Engineer: The site is a mostly helical face of a bacterial nucleotidyltransferase substrate binding protein from the HI0074 family, where greasy side chains lie among arginines, glutamates and glutamines. How does a binder cover the nonpolar parts without stranding the charges?

The target sequence is: MQDIRWQQRFNNFTRVFQTLTEAVELAQTRELTKLEQQGLIQSFEFTHELAWNVLKDYLQYQGITDLTGSRDATRAAFKNGLIEQGEDWMKMIAARNKTSHTYNLNVATAVAEDILNRFYPAFASMATKFTELSEQQDIDP

The starting design, an 84-residue minibinder, is: DETVKLDMTEDEFENGEELFEFPAKRGDNTISGFLMIREDGSTKFFAMFKTKNTKKFVQAEDVDLEEAIEIIKEESNFDNIEVV

A model of the two together, with the target as the first chain:
Amino acid sequence: MQDIRWQQRFNNFTRVFQTLTEAVELAQTRELTKLEQQGLIQSFEFTHELAWNVLKDYLQYQGITDLTGSRDATRAAFKNGLIEQGEDWMKMIAARNKTSHTYNLNVATAVAEDILNRFYPAFASMATKFTELSEQQDIDP
Amino acid sequence: DETVKLDMTEDEFENGEELFEFPAKRGDNTISGFLMIREDGSTKFFAMFKTKNTKKFVQAEDVDLEEAIEIIKEESNFDNIEVV
């Protein structure tokens, strides 16, 4: 059986999401070192890259085309009920832009706090939603 | 002379994107490595190297598959790694 693109990418997302989960769990037990904070942010960035592409792939599988980037995919995903924390998802895009060009400790600390308090829960919610969608797809191909 | 095999897998997507994964495990030591090659050819690499007591994270942009593998070999706690 051919793999469905959004399911394939979602499987990749779940494995990367586990590394983010481990970084978040570490942060919940103690203060992160500077290197560990960078690791949390880098885990977030990679996880988000896969996450918004899962959203895009799923929407395209449903016939919604002309999605030209993470903002379009995010808005369409919210409109179609795939995610519920639309403002948090839009803030992820802004956070990635802030951290991708220069290192700044104040920016990194603020982004790390948003990862722990807003972005990680949003990814967890998406993971639950897409696990259900993937299971339903397998039953009713 | 105990070589740990880096069990590399590749997922190729219809739009030309690729994701490589580089898992390895021996005892409490693991590698979780990922290389994304985007539709436009740009790349992003990320890895977590876990030991019993530590987690180390590395990332790079604009590295190819060969460079990503070299980063994993350099940063690993394993004495010898072979890509399979």

Analyst: It lays a row of strands against those helices. Every structure and outcome here is computed, so the rankings reflect predicted interfaces and not measured affinities.

Engineer: Take the binder change L19->F. That strand leucine rests against the target's N12 and F46.

Analyst: The design ranks much higher than the start and becomes the best design so far. The phenylalanine keeps those partners and reaches target L50, probably filling this nonpolar patch more completely. Elsewhere, the binder gains contacts with target R5 and Q8 and loses a salt bridge to E45.

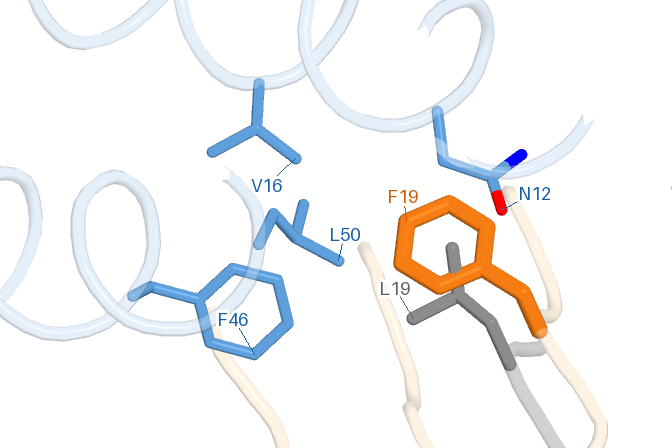
Binder change L19->F near target N12, V16, F46 and L50, with the old side chain gray, the new one orange and target residues blue. In every panel, a dashed line is a polar contact in that particular model; the discussion ignores those that don't recur across predictions.

Engineer: Building on that, what about K55->F/V58->A? The lysine lies against target E22, and the valine grazes Q42.

Analyst: The predicted effect is positive, and both changes carry forward. F55 settles on target A23 and L26, A58 has no steady partner, and neighboring binder residues form hydrogen bonds to target R30 and E36. A ring plausibly suits that greasy surface better than lysine, though neither change is tested alone.

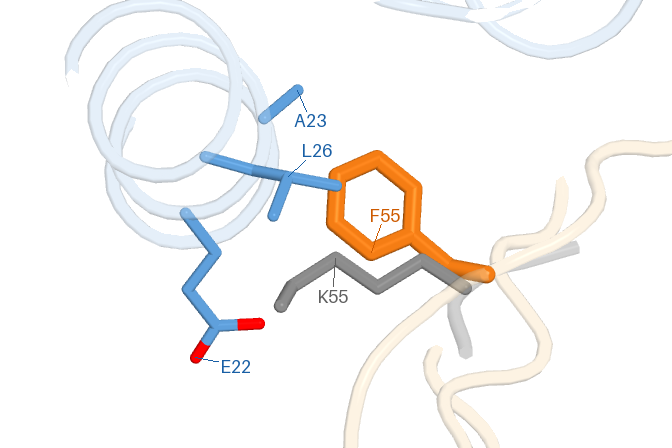
K55->F beside target E22, A23 and L26.

Engineer: Consider E14->Y/F19->L/F34->L. The loop glutamate brushes target R5, F19 covers N12, F46 and L50, and F34 covers R15, V16 and F46.

Analyst: This scores far below the best design so far. Y14 leans on target R5, but L19 retains only N12, and L34 loses R15. Shrinking both rings probably leaves the center underfilled, consistent with the earlier gain from phenylalanine at 19.

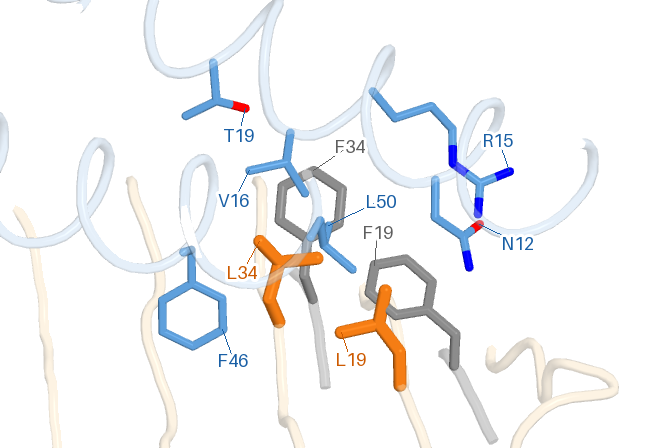
F34->L and F19->L near target N12, R15, V16, F46 and L50.

Engineer: And F13->N/N15->S/K44->N? F13 sits against target R5, Q8 and R9, N15 against R5, and K44 against F46.

Analyst: That combination is predicted to impair binding. S15 hydrogen-bonds to target R5 and N44 still meets F46, but N13 hardly reaches the ring's former partners. Long arginine and glutamine side chains offer a good surface for an aromatic, so losing the ring is a likely cause.

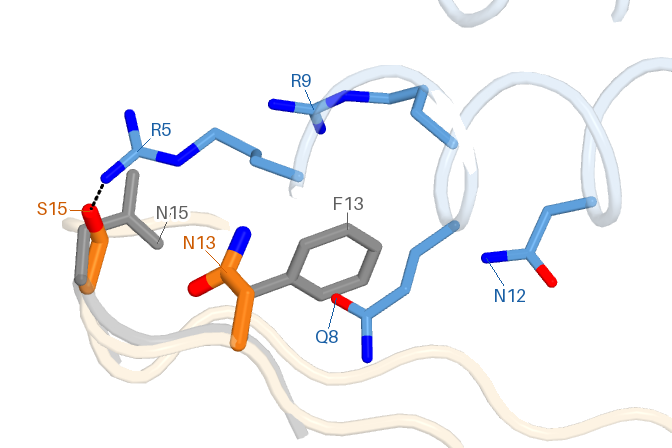
F13->N and N15->S near target R5, Q8, R9 and N12.

Engineer: How does M36->F/K50->H/F55->E fare? The methionine touches target F46, E49 and L50, the lysine skims E22, and F55 covers A23 and L26.

Analyst: It ranks much lower. F36 loses target L50, and H50 finds no lasting partner. E55 keeps L26 and makes a backbone hydrogen bond to E36, but leaves A23. A carboxylate on a greasy patch near target glutamates may be costly, although the other changes could share the blame.

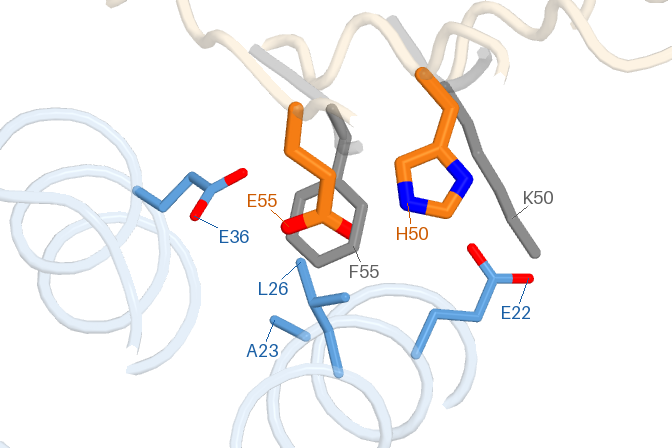
F55->E and K50->H near target E22, A23, L26 and E36.

Engineer: What happens with F34->Y/M36->F? Both original residues touch target F46, with F34 also on R15 and V16, and M36 on E49 and L50.

Analyst: The pair is predicted to be neutral, so neither is kept. Y34 hydrogen-bonds to target T19 and the backbone of R15, while F36 again loses L50. Either both are tolerated or their effects cancel, which points somewhat away from F36 as the cause of the previous drop.

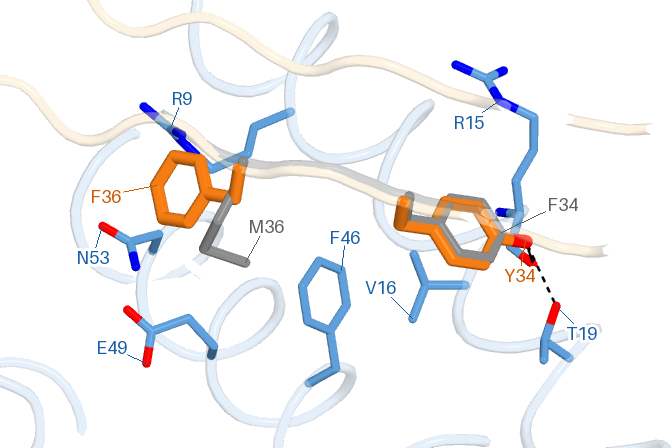
F34->Y and M36->F near target R15, V16, T19, F46 and E49.

Engineer: Take F13->Y/F34->L. One ring lies on target R5, Q8 and R9, the other on R15, V16 and F46.

Analyst: The predicted effect is negative. Y13 preserves its contacts and adds a hydrogen bond to target N12, whereas L34 again lets go of R15. Both designs with this leucine rank lower, suggesting that position 34 needs a ring's breadth.

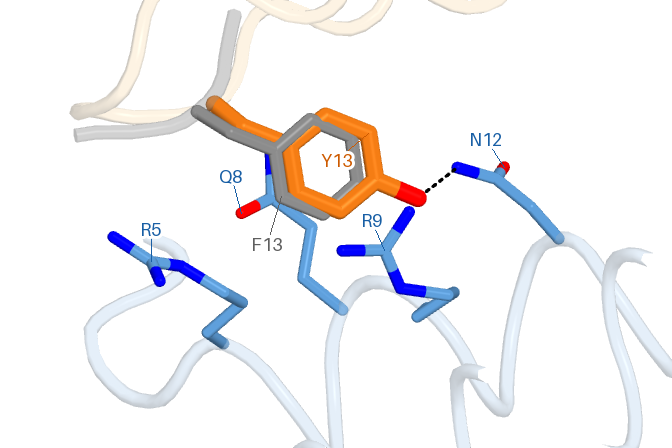
F13->Y among target R5, Q8, R9 and N12.

Engineer: What of E21->S/K44->R/F55->M? E21 forms a salt bridge with target R15, K44 rests on F46, and F55 on A23 and L26.

Analyst: It scores level with the best design so far, which stays. S21 gives up its salt bridge, while R44 gains one with target E45 but sits near the positive R96. M55 still covers A23 and L26, so a nonpolar side chain may suffice there without being aromatic.

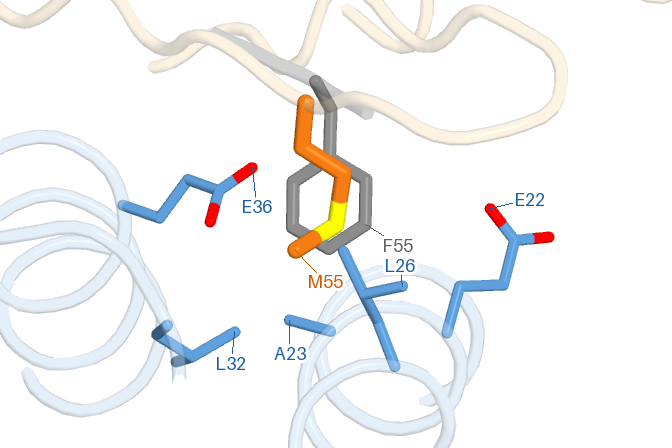
F55->M near target E22, A23, L26 and E36.

Engineer: Now E14->A/F46->T. E14 only grazes target R5, and the binder's F46 lies against the target's Q42, S43 and F46.

Analyst: The ranking hardly moves. A14 has no steady contact, and T46 keeps only target F46. Gains elsewhere, including a salt bridge from binder K50 to target E22, may compensate, but this ring appears dispensable.

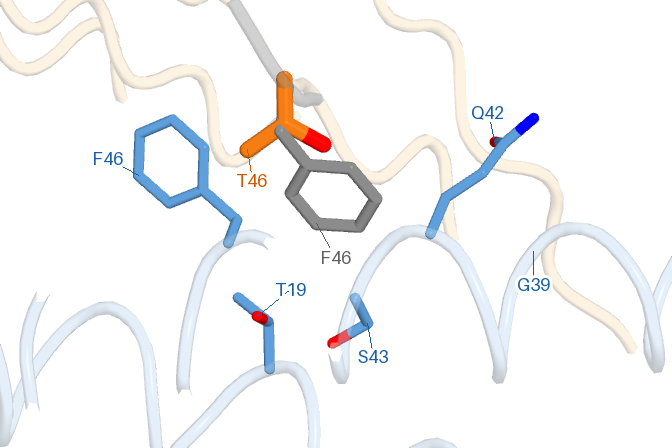
Binder F46->T near target Q42, S43 and F46.

Engineer: Suppose that ring, on target Q42, S43 and F46, is replaced alone with F46->R.

Analyst: That is predicted to be strongly deleterious. The complex has no reliable predicted arrangement, so there are no new contacts to describe. Since threonine is tolerated, the likely trouble is forcing a long, charged side chain into the middle of the interface.

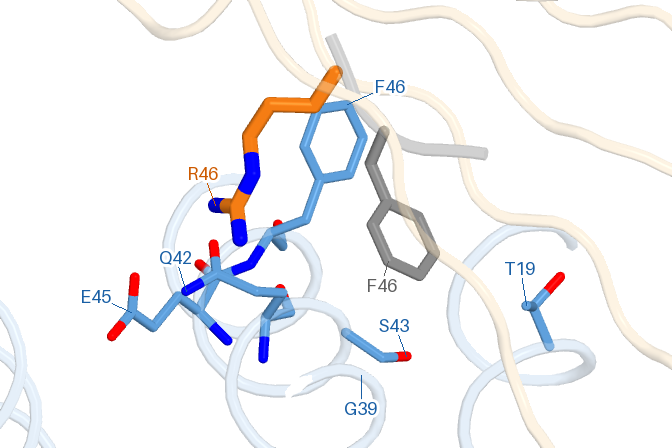
Binder F46->R, overlaid on the earlier design's pose, near target Q42, S43, E45 and F46.

Engineer: How about F13->Y/E14->D/N53->G? F13 covers target R5, Q8 and R9, E14 brushes R5, and the backbone of N53 hydrogen-bonds to R30.

Analyst: It is predicted to improve binding and becomes the best design so far. Y13 adds its hydrogen bond to target N12, D14 forms a salt bridge with R5, and G53 retains the backbone bond, which needs no side chain. The new polar pairings plausibly help, but no change earns individual credit. Y13 also appears in a lower-ranked design, alongside L34.

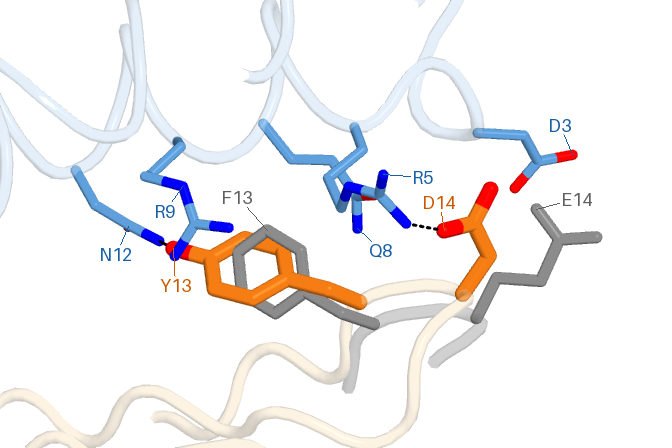
F13->Y and E14->D near target R5, Q8, R9 and N12.

Engineer: From that design, consider D11->E/K44->R. D11 hydrogen-bonds to target Q8 and N12, and K44 lies on F46, close to R96.

Analyst: The predicted effect is neutral. E11 keeps target Q8, loses N12 and approaches the negative D3. R44 bonds to Q42 and E45 but remains near R96. The added pairings may be offset by those like charges.

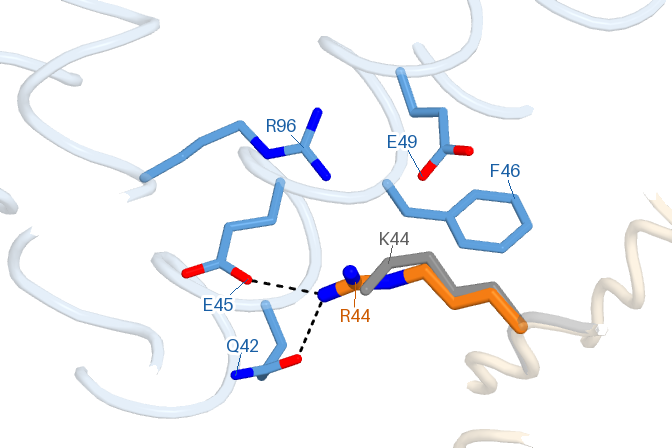
K44->R near target Q42, E45, F46 and R96.

Engineer: What does F57->L do? The ring lies over target Q38, G39 and Q42.

Analyst: It ranks lower. Leucine keeps only G39, and binder S32 loses target T19. Glycine leaves a flat stretch of helix that a ring may cover better than a branched side chain does.

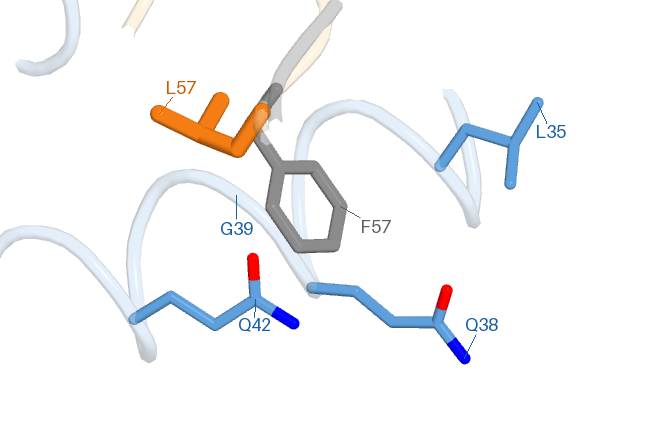
F57->L near target L35, Q38, G39 and Q42.

Engineer: And K50->P, where the lysine scarcely reaches target E22?

Analyst: It scores about the same. Proline is just as marginal against E22, so this position seems to contribute little. Proline often disrupts strands, but no cost shows here.

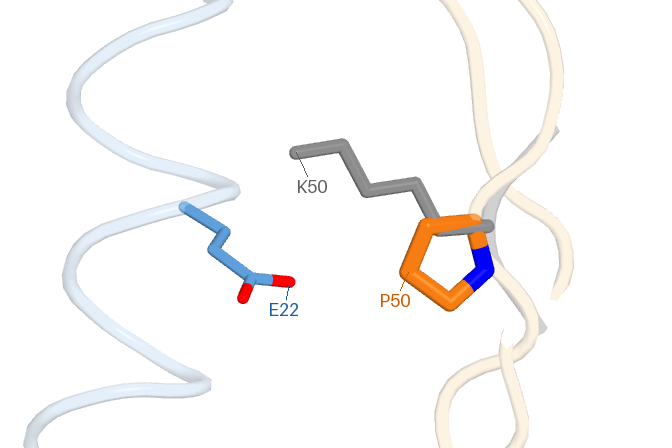
K50->P beside target E22.

Engineer: Take K44->R/Q59->S. The lysine is on target F46 near R96, and the glutamine rests on Q42.

Analyst: Predicted binding is essentially unchanged. Both new residues hydrogen-bond to target Q42, and R44 again pairs with E45. Such bonds may do little more than replace bonds to water.

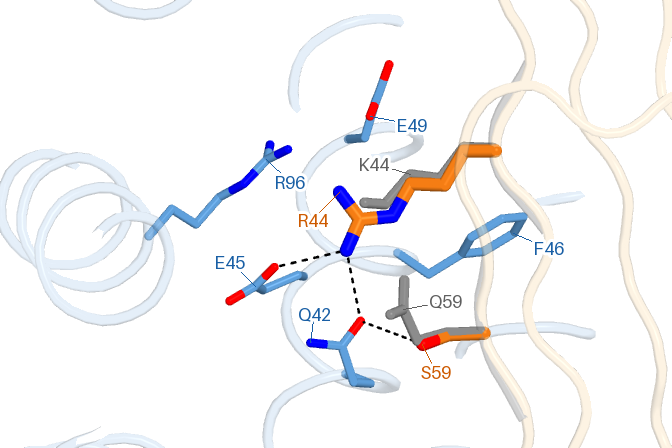
K44->R and Q59->S near target Q42, E45, F46 and R96.

Engineer: What about M36->L/Q59->S? M36 spans target F46, E49 and L50, while Q59 touches Q42.

Analyst: This ranks alongside the best design so far. S59 hydrogen-bonds to target Q42, and L36 keeps only E49. Taken with the phenylalanine variants, this suggests some latitude among nonpolar residues at 36.

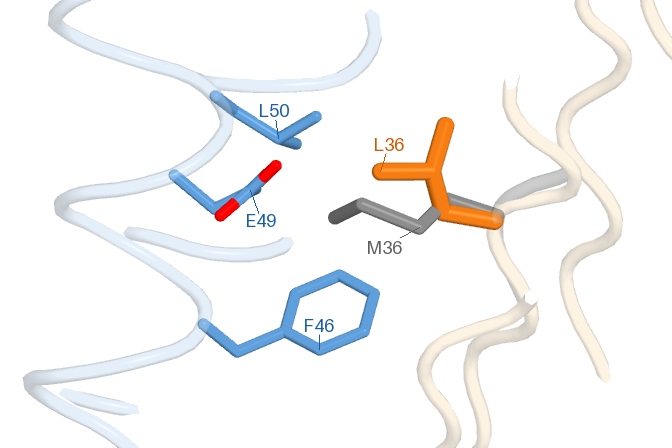
M36->L near target F46, E49 and L50.

Engineer: Consider E21->S/K44->R/F57->G. E21 pairs with target R15, K44 sits on F46 near R96, and F57 covers Q38, G39 and Q42.

Analyst: Together they are predicted to be neutral. S21 and G57 nearly lose contact, R44 pairs with target E45, and the binder gains contacts with target E22 and L32. That rearrangement might compensate, but the contacts do not really explain why glycine is tolerated at 57 when leucine is not. The ring cannot be called essential.

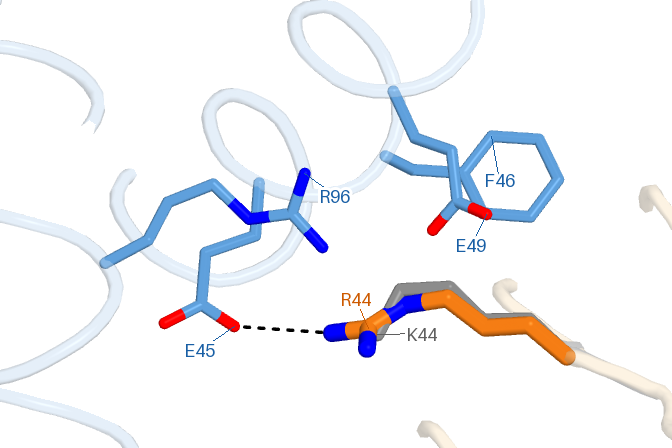
K44->R near target E45, F46, E49 and R96.

Engineer: And E21->Q alone, at the glutamate that forms a salt bridge with target R15?

Analyst: The predicted effect is negligible, so it is not kept. Glutamine still lies against R15 and hydrogen-bonds to it. Along with the serine variants, this suggests the charge is optional.

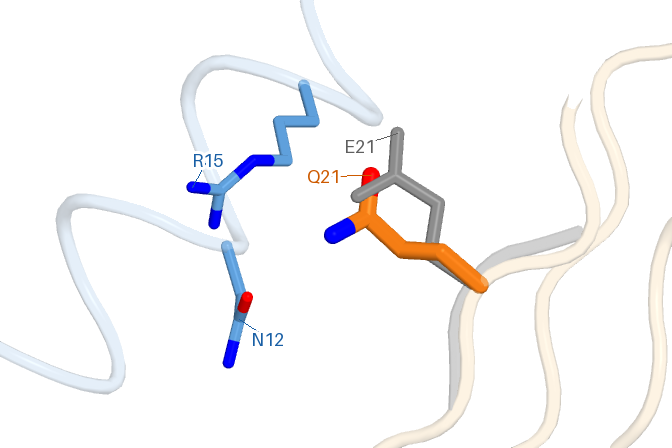
E21->Q near target N12 and R15.

Engineer: Which design is best overall?

Analyst: The one carrying F13->Y/E14->D/L19->F/N53->G/K55->F/V58->A. It ranks far above the start, with a confidently predicted interface.

Its sequence is: DETVKLDMTEDEYDNGEEFFEFPAKRGDNTISGFLMIREDGSTKFFAMFKTKGTFKFAQAEDVDLEEAIEIIKEESNFDNIEVV

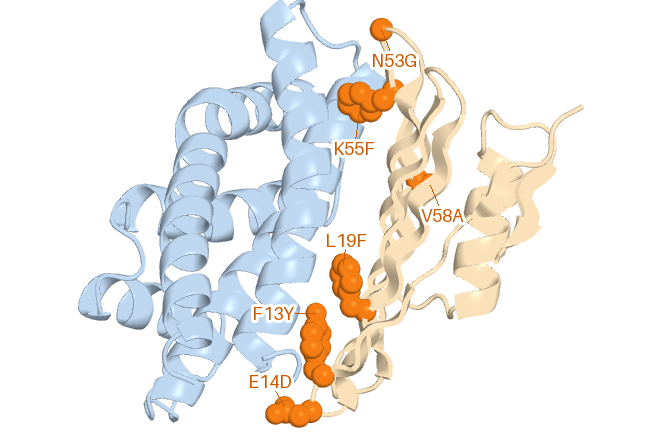
The final complex, with the target pale blue, the binder pale orange and the side chains that differ from the start as orange spheres.

Engineer: So what does this target want from a binder?

Analyst: The predictions favor aromatics at binder positions 19 and 34, covering target F46 and its neighbors V16 and L50. Phenylalanine at 19 is the clearest single gain. They also favor a ring at 13 against target R5, Q8 and R9, and a sizable nonpolar side chain at 55 over A23 and L26. Phenylalanine at 57 is preferred to leucine, though its importance depends on context.

Around that core, the best design pairs Y13 with target N12 and D14 with R5, but their separate value is unresolved. Positions 21, 36, 44, 50 and 59 accept some substitutions without predicted gain, so another polar contact is no guarantee of progress. The predictions argue against arginine at binder 46 and leucine at 19 or 57, and, less directly, against leucine at 34, asparagine at 13 and glutamate at 55.